# A minibinder against a Bacteroides thioredoxin domain

The target is a thioredoxin domain-containing protein from an unclassified Bacteroides, possibly just one domain of it.

Target sequence: MIFDEYSYLSPGDSFPGVEIEPVESDEIITWGSDRIILLNFFIVPCKHCKKMLEYIQEHIWPDFQESDGYFVSIGREHSKEEVKEFRDQGNYLLPFAADPDRSIYSQFAQKKVPRNYLFDKEGLLVYQTRGFDLDQLSTLGKILKDLST

Starting binder, 78 residues: NQEERKKLRALILEVIKENIGNVKSVEFEGVEFDLEDPEDLQSLIYELADDFFASKEEFTPEAVEKALAEIREFLAEQ

Modelled complex:
């Protein structure tokens, strides 16, 4: 578990329950719905965020699609239109949402992107990442596979 | 308040523009930003504005002027 002085969450904390504004889906994340939840936070433009999204799309997303889990990448302080344009320009296949007023992000952290938050099927935080760090991402992938079995 | 964040980011951009001819890159919190790279420039602006609001200062002309002066000093040290 990585300590992060800017994150408001620690392992074992409950999913705070947020209203997601997706750019490609009307689906709402339902707390306590027997779903693994992975949230990714980014801004546009951000080189480390792009590296993170590329990693997730190549190494995380395929395994995640074979589960009942929910993934979304959330554009902090960006409109739905800005996030949709970013996704289209980058040819990303991932689900995206907007957080134009920072109200979603502010429930999780004070600052810094990219960030990931992984919740188990009981809605408890099991892992989080800050920045683009391959050791953290390797650990994230292992935990996700364990939760999926 | 998002209007305040947008205003501060615009002001920070103007301060950085004043220094582009003299400063090519900036190290902030262990990260290198190339000021001639639009993506790095925008990322730095977001990071600097985040620092202002993380300090829990009120968004007043006095606090903003102080923050911009600190950013000018920071850039001059680069």
């Amino acid at each position: 578990m990585i300590f992060d002085e800017y994150s408001y969450l620690s392992p074992g904390d409950s999913f705070p329950g947020v209203e997601i504004e997706p750019v490609e889906s009307d689906e709402i994340i339902t707390w306590g719905s027997d779903r693994i939840i992975l949230l990714n936070f980014f801004i546009v433009p951000c080189k480390h965020c792009k590296k993170m999204l590329e990693y997730i799309q190549e190494h995380i997303w395929p395994d995640f699609q074979e589960s009942d889990g929910y993934f979304v990448s959330i554009g902090r302080e960006h409109s739905k239109e800005e996030v949709k344009e970013f996704r289209d320009q980058g040819n990303y296949l991932l689900p995206f949402a907007a957080d134009p007023d920072r109200s979603i992000y502010s429930q999780f952290a004070q600052k810094k992107v990219p960030r990931n938050y992984l919740f188990d099927k009981e809605g408890l935080l099991v892992y989080q990442t800050r920045g683009f760090d391959l050791d953290q991402l390797s650990t994230l992938g292992k935990i996700l596979k364990d939760l999926s079995t | 308040n998002q209007e305040e964040r947008k205003k501060l980011r615009a002001l920070i951009l103007e301060v950085i523009k004043e220094n582009i001819g003299n400063v090519k890159s900036v190290e902030f919190e262990g990260v290198e930003f190339d000021l001639e790279d639009p993506e790095d420039l925008q990322s730095l602006i977001y990071e600097l504005a985040d620092d202002f609001f993380a300090s829990k200062e009120e968004f007043t002309p006095e606090a903003v002027e102080k923050a911009l002066a600190e950013i000018r000093e920071f850039l001059a040290e680069q």

The target's site is built mostly from loops. An uncharged stretch from Ile43 to Cys46 leads into a helix bearing Lys47 and Lys50. Elsewhere, Arg76, Glu77, Asp101 and Arg102 form a patch of mixed charge, and another loop presents Gln110, Lys111 and Lys112. The binder meets this surface chiefly with its second helix, helped by its first.

Nothing here is measured: structures are predicted, and the effect of each mutation is inferred from them. Every round modifies the current lead, initially the starting binder.

## The second helix and target Pro45

In round 1, Pro38→Lys, Glu39→Lys and Gln42→Thr in the binder are expected to lower affinity sharply. No reliable complex emerges. Binder Pro38 originally grazes target Pro45, Glu39 and Gln42 rest against it, and Glu39 also forms a salt bridge with target Lys50. Lysines near the target's own lysines plausibly cause repulsion, though no mutation can be blamed individually.

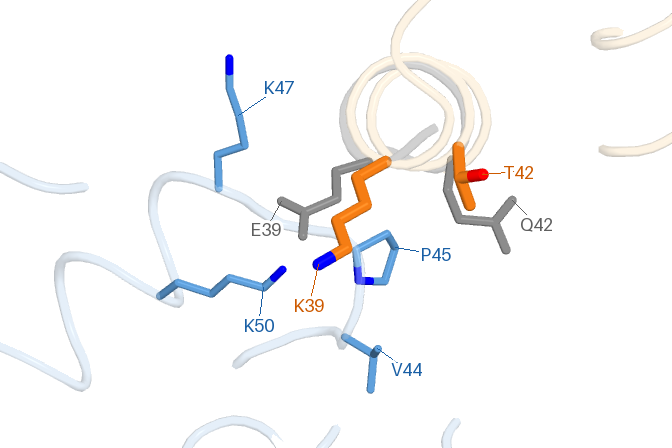
Glu39→Lys and Gln42→Thr near target Pro45, Lys47 and Lys50, with old side chains gray, new ones orange and target residues blue. Here and below, any dashes link polar atoms that lie close in one sampled model; a bond that most other predictions lack is treated as absent in the text.

Carrying Tyr46→Arg in round 2, the design is probably a far weaker binder. The tyrosine lies against target Ile43 and Glu77, whereas arginine leaves the model without a convincing placement. A broad aromatic ring seems to suit this partly nonpolar spot better than a flexible cation, even with a glutamate nearby.

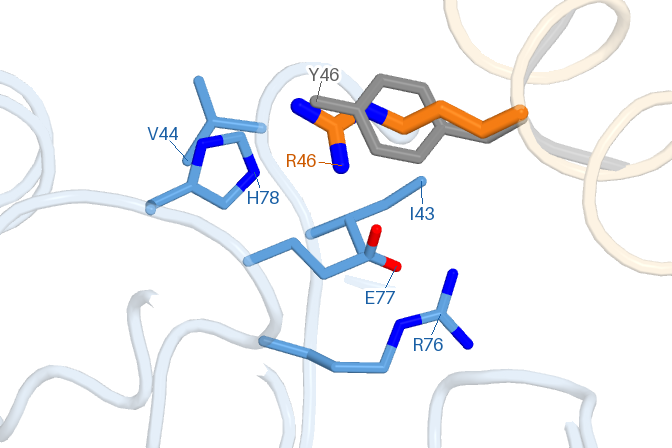
Tyr46→Arg near target Ile43, Arg76 and Glu77, with the variant superposed on the earlier pose.

With Gln42→Glu in round 3, predicted binding improves greatly. Both side chains lean on target Pro45, and binder Tyr46 now touches that proline too. Snugger seating may contribute, but the contacts do not fully explain so large a gain. This variant becomes the current lead.

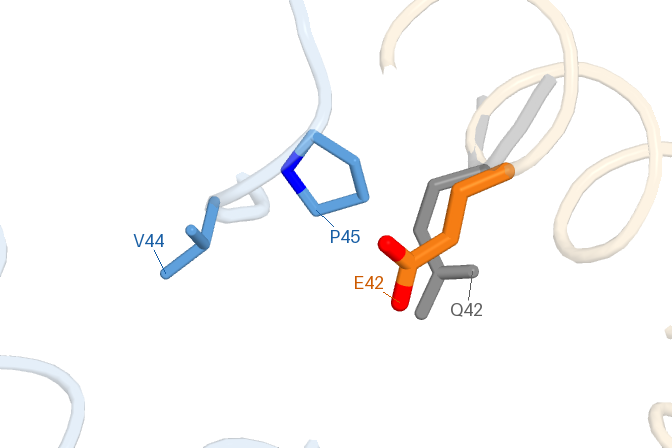
Gln42→Glu beside target Val44 and Pro45.

## The lysine-rich edges

Once Gln2→Arg, Glu39→Tyr and Asp51→Glu are introduced in round 4, the binder is predicted to bind much more loosely. Tyr39 merely rests against target Lys50, giving up the glutamate's salt bridge and its contacts with target Pro45 and Lys47. Arg2 keeps target Pro100 but loses Glu77 and Asp101, while Glu51 preserves the bridge to target Lys111. Positions 39 and 2 are thus the likelier sources of the loss.

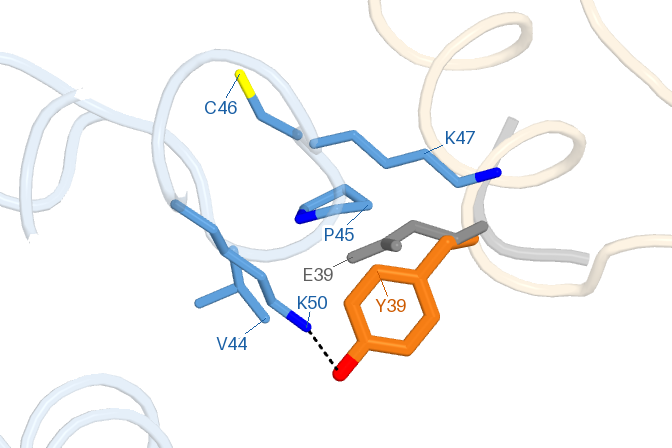
Glu39→Tyr near target Pro45, Lys47 and Lys50.

In round 5, Glu29→Thr, Glu39→Thr and Tyr46→Gly produce far looser modelled binding than the current lead. Positions 39 and 46 lose steady contact, and loop residue 29 exchanges salt bridges with target Lys111 and Lys112 for hydrogen bonds to target His48. The binder shifts, shedding first-helix contacts, presumably because it has lost charged and aromatic anchors together.

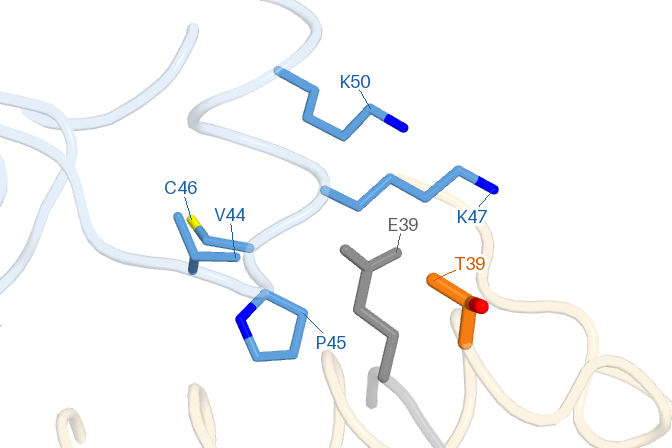
Glu39→Thr near target Pro45, Lys47 and Lys50.

Round 6 brings Glu29→Gln and Glu47→Leu, which are expected to lower affinity. Both glutamates pair with target Lys112, and Glu29 also with Lys111. Without them the binder again moves toward target His48: Gln29 makes a backbone hydrogen bond with it, and Leu47 settles against it and target Cys46. These contacts apparently cannot replace the charge pairs.

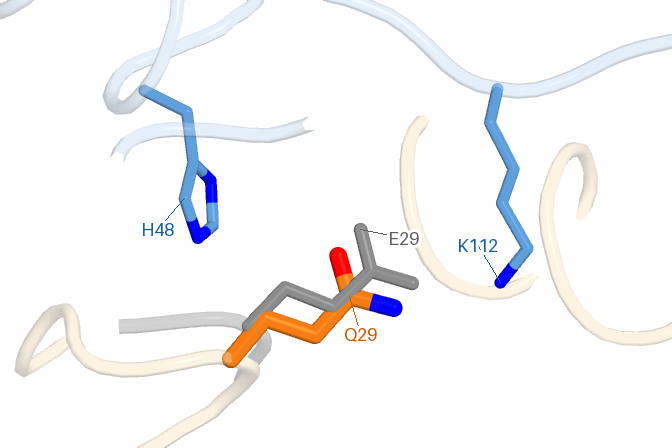
Glu29→Gln with target His48 and Lys112, the old binder superposed on the new pose.

## The patch around target Arg102

Carrying Gln2→Glu and Asp50→Ser in round 7, the design is probably a much weaker binder. Asp50, on the second helix, bridges target Arg76 and Arg102, but the neutral serine only brushes Arg76. Glu2 makes no lasting contact, perhaps repelled by target Glu77 and Asp101. The pose shifts, and either mutation could contribute.

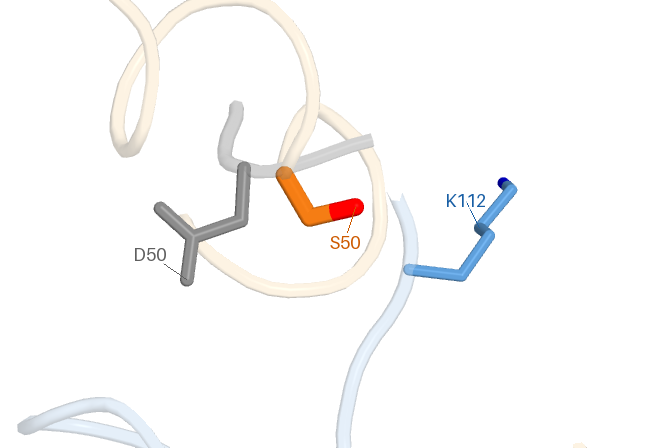
Asp50→Ser with target Lys112, the old binder superposed on the new pose.

With Arg5→Ile and Ser43→Met in round 8, computed binding improves. On the first helix, Ile5 lies against target Glu77 and Asp101, ending the arginine's like-charge encounter with target Arg102. Ser43's hydrogen bond to the backbone of target Pro45 gives way to methionine packing across target Ile43, Pro45 and Cys46, a natural fit for a flexible nonpolar chain. Binder Lys6 also gains a salt bridge with target Glu82, and Phe53 reaches target Arg102. Both mutations are carried forward and share the credit.

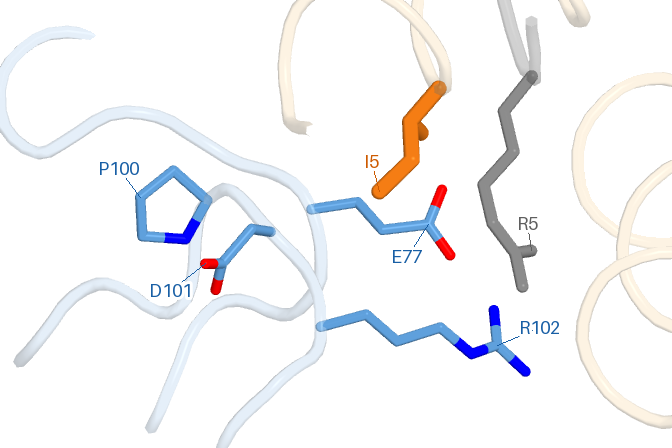
Arg5→Ile among target Glu77, Asp101 and Arg102.

Once Gln2→Val, Ile5→Arg and Glu32→Thr are made in round 9, the binder is predicted to bind more tightly. Position 2 moves from target Pro100 to Asp101, Arg5 returns to target Arg102, and strand residue 32 has no steady contact in either form. Binder Ala54 gains a backbone hydrogen bond to target Gln110 and packing on Lys111, although the Lys6 bridge disappears. All three mutations enter the current lead, so the like-charge pairing is evidently tolerable.

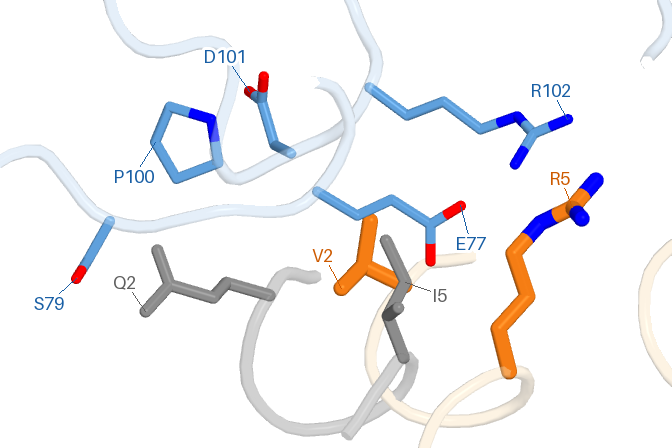
Ile5→Arg and Gln2→Val near target Pro100, Asp101 and Arg102.

In round 10, Asp50→Gln and Ala54→Ser produce much looser predicted binding than the current lead. Gln50 still reaches target Arg76 and Arg102, but through neutral hydrogen bonds instead of salt bridges. Ser54 loses alanine's contacts with target Gln110 and Lys111. Weaker attraction and a disturbed close fit may both matter.

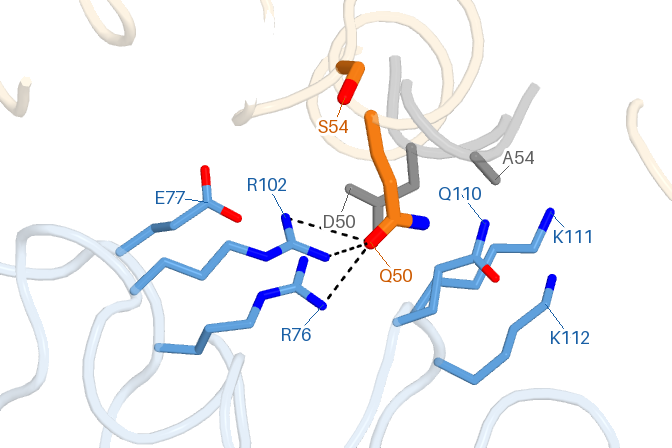
Asp50→Gln and Ala54→Ser near target Arg76, Arg102, Gln110 and Lys111.

## Along both contact helices

In round 11, Glu42→Tyr is expected to leave affinity about intact. The ring rests on target Pro45 as glutamate does; binder Glu39 gains contact with that proline, while Ala54 loses its hydrogen bond. Negative charge therefore seems dispensable at position 42. The current lead retains glutamate.

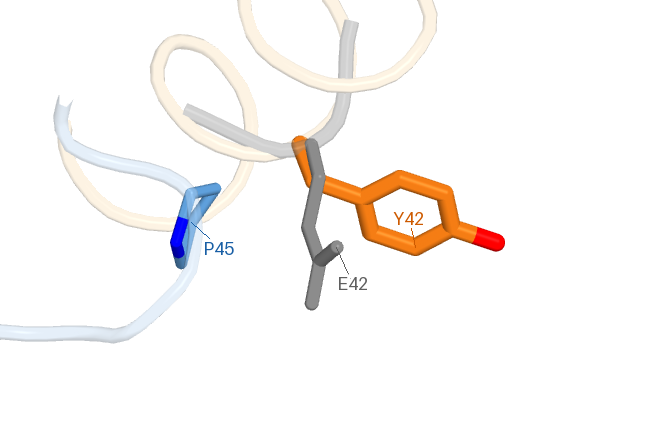
Glu42→Tyr beside target Pro45.

Carrying Val2→Glu, Asp50→Glu and Ala67→Leu in round 12, the design is probably a far weaker binder. Glu50 keeps both arginine bridges and adds a hydrogen bond to the backbone of target Lys112, but binder Ala54 loses its bond to target Gln110. Glu2 makes a backbone hydrogen bond with target Asp101 yet approaches the like-charged Glu82. Position 67, on the third helix, stays off the interface. Repulsion or the longer acid at 50 could be responsible, though the contacts do not settle it.

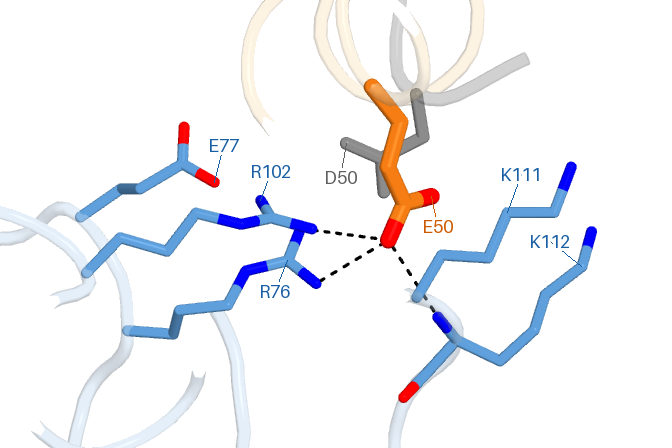
Asp50→Glu among target Arg76, Arg102, Lys111 and Lys112.

With Arg9→Ala in round 13, predicted binding suffers severely. Alanine cannot replace the arginine's salt bridge to target Glu77, and no dependable pose remains. As the only mutation, it suggests that this charge pair anchors the first helix.

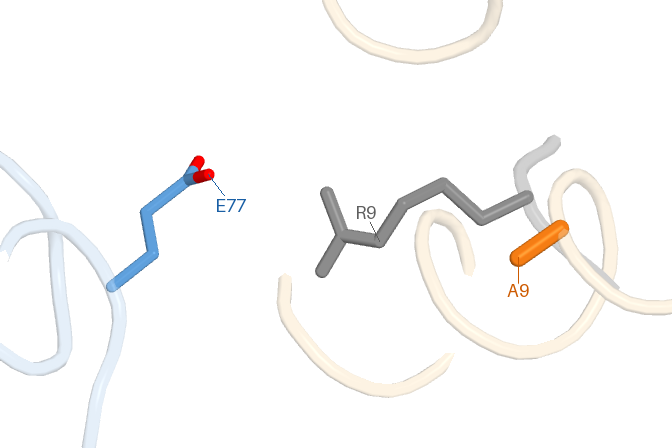
Arg9→Ala opposite target Glu77.

Once Val2→Gln and Met43→Ser restore two starting residues in round 14, the binder is expected to bind more loosely. Gln2 touches target Glu77 as well as Asp101, while Ser43 trades methionine's broad packing for a hydrogen bond to the backbone of target Pro45. Together with round 8, this points toward methionine, although neither round isolates it.

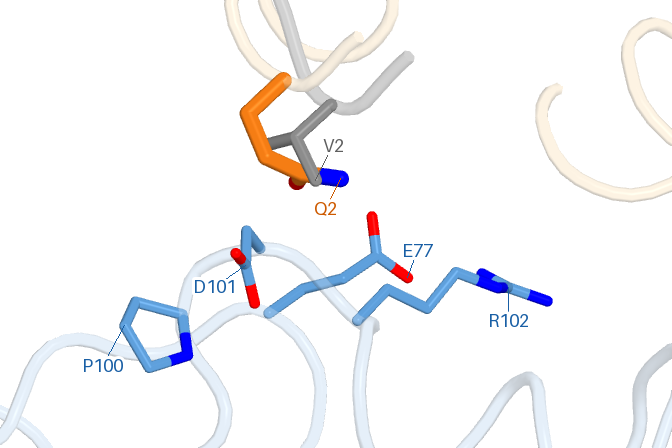
Val2→Gln near target Glu77, Pro100 and Asp101.

In round 15, Arg5→Gly, Arg9→Gln and Glu42→Ile produce far looser modelled binding than the current lead, with no trustworthy complex. The original residues meet target Arg102, Glu77 and Pro45, respectively. Losing the Arg9 salt bridge could suffice, as round 13 suggests, and glycine may also destabilize the helix.

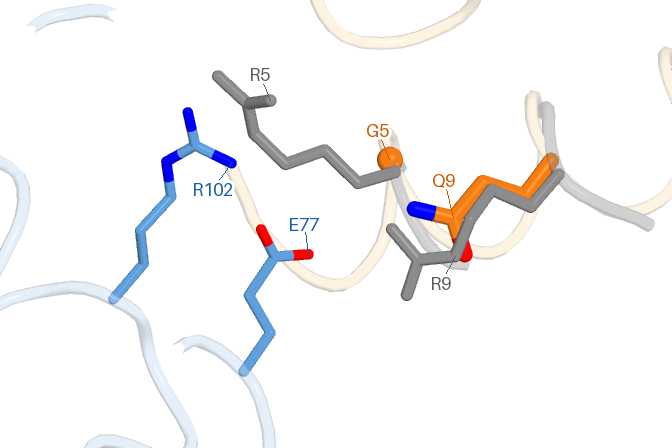
Arg5→Gly and Arg9→Gln near target Glu77 and Arg102.

Round 16 pairs Arg5→Leu with Asp50→Trp, and affinity is expected to fall steeply. The model cannot place this binder reliably. Since position 5 accepts isoleucine in round 8, suspicion falls on tryptophan, which puts a bulky neutral ring where a small acid pairs with target Arg76 and Arg102.

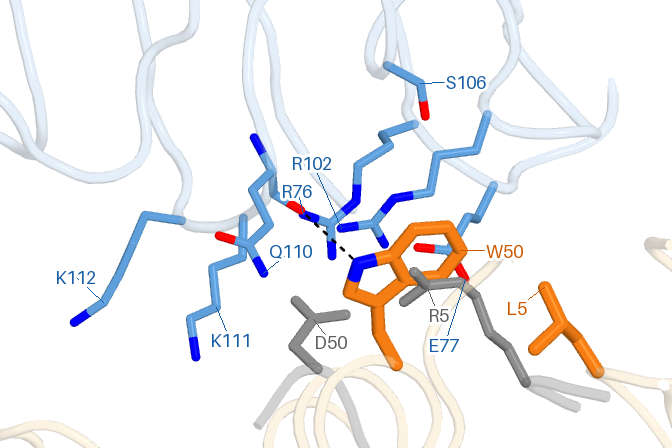
Asp50→Trp and Arg5→Leu near target Arg76, Glu77, Arg102 and Lys111.

Carrying Arg5→Ala, Asp37→Pro and Met43→Ala in round 17, the design is probably a much weaker binder. Ala5 leaves target Arg102 and barely reaches Glu77. Pro37 forfeits the loop's salt bridge to target Lys47, and Ala43 retains only Pro45 of methionine's target partners. The bridge from binder Glu39 to target Lys50 also goes, so the damage may be cumulative.

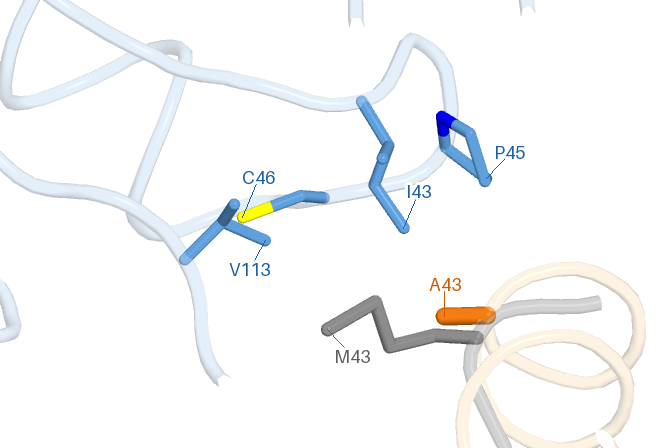
Met43→Ala beside target Ile43, Pro45 and Cys46.

## The assembled interface

The best design is the lead from round 9, which differs from the start by Gln2→Val, Glu32→Thr, Gln42→Glu and Ser43→Met. It has a confidently modelled interface and is predicted to bind far better than the starting binder.

Final sequence: NVEERKKLRALILEVIKENIGNVKSVEFEGVTFDLEDPEDLEMLIYELADDFFASKEEFTPEAVEKALAEIREFLAEQ

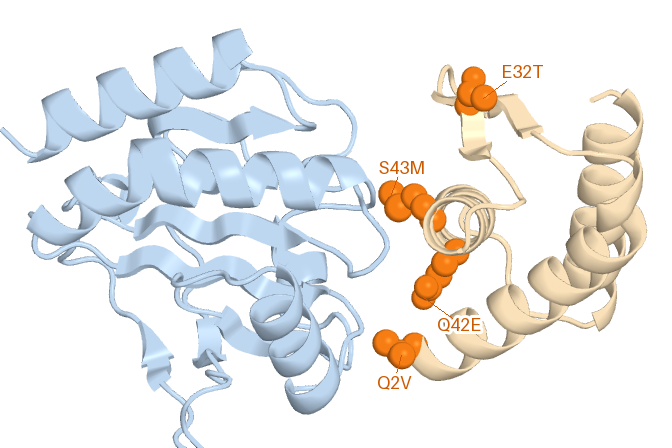
The final complex, with the target pale blue, the binder pale orange and side chains that differ from the start as orange spheres.

The predictions favor a binder that packs against the target's Ile43 to Cys46 loop while matching the surrounding charges. The clearest requirements, each supported by a lone mutation, are binder Arg9 facing target Glu77 and Tyr46 against target Ile43. Glutamate or tyrosine at binder position 42 suits target Pro45, and a long nonpolar methionine appears preferable at 43.

On evidence from combined mutations, the models also favor aspartate at binder position 50 for target Arg76 and Arg102, with a small alanine at 54 beside target Gln110. Binder acids at 37, 39 and 40 complement target Lys47 and Lys50, while those at 29, 47 and 51 complement Lys111 and Lys112. Valine is accommodated at position 2, and either arginine or isoleucine at 5.

The predictions discourage truncating Arg9, replacing Tyr46 with arginine, and neutralizing or reversing the acids that face the target's lysines and arginines. Every variant that alters Asp50, even to glutamate, or places a charge at position 2 also fares poorly, though always in company with other mutations.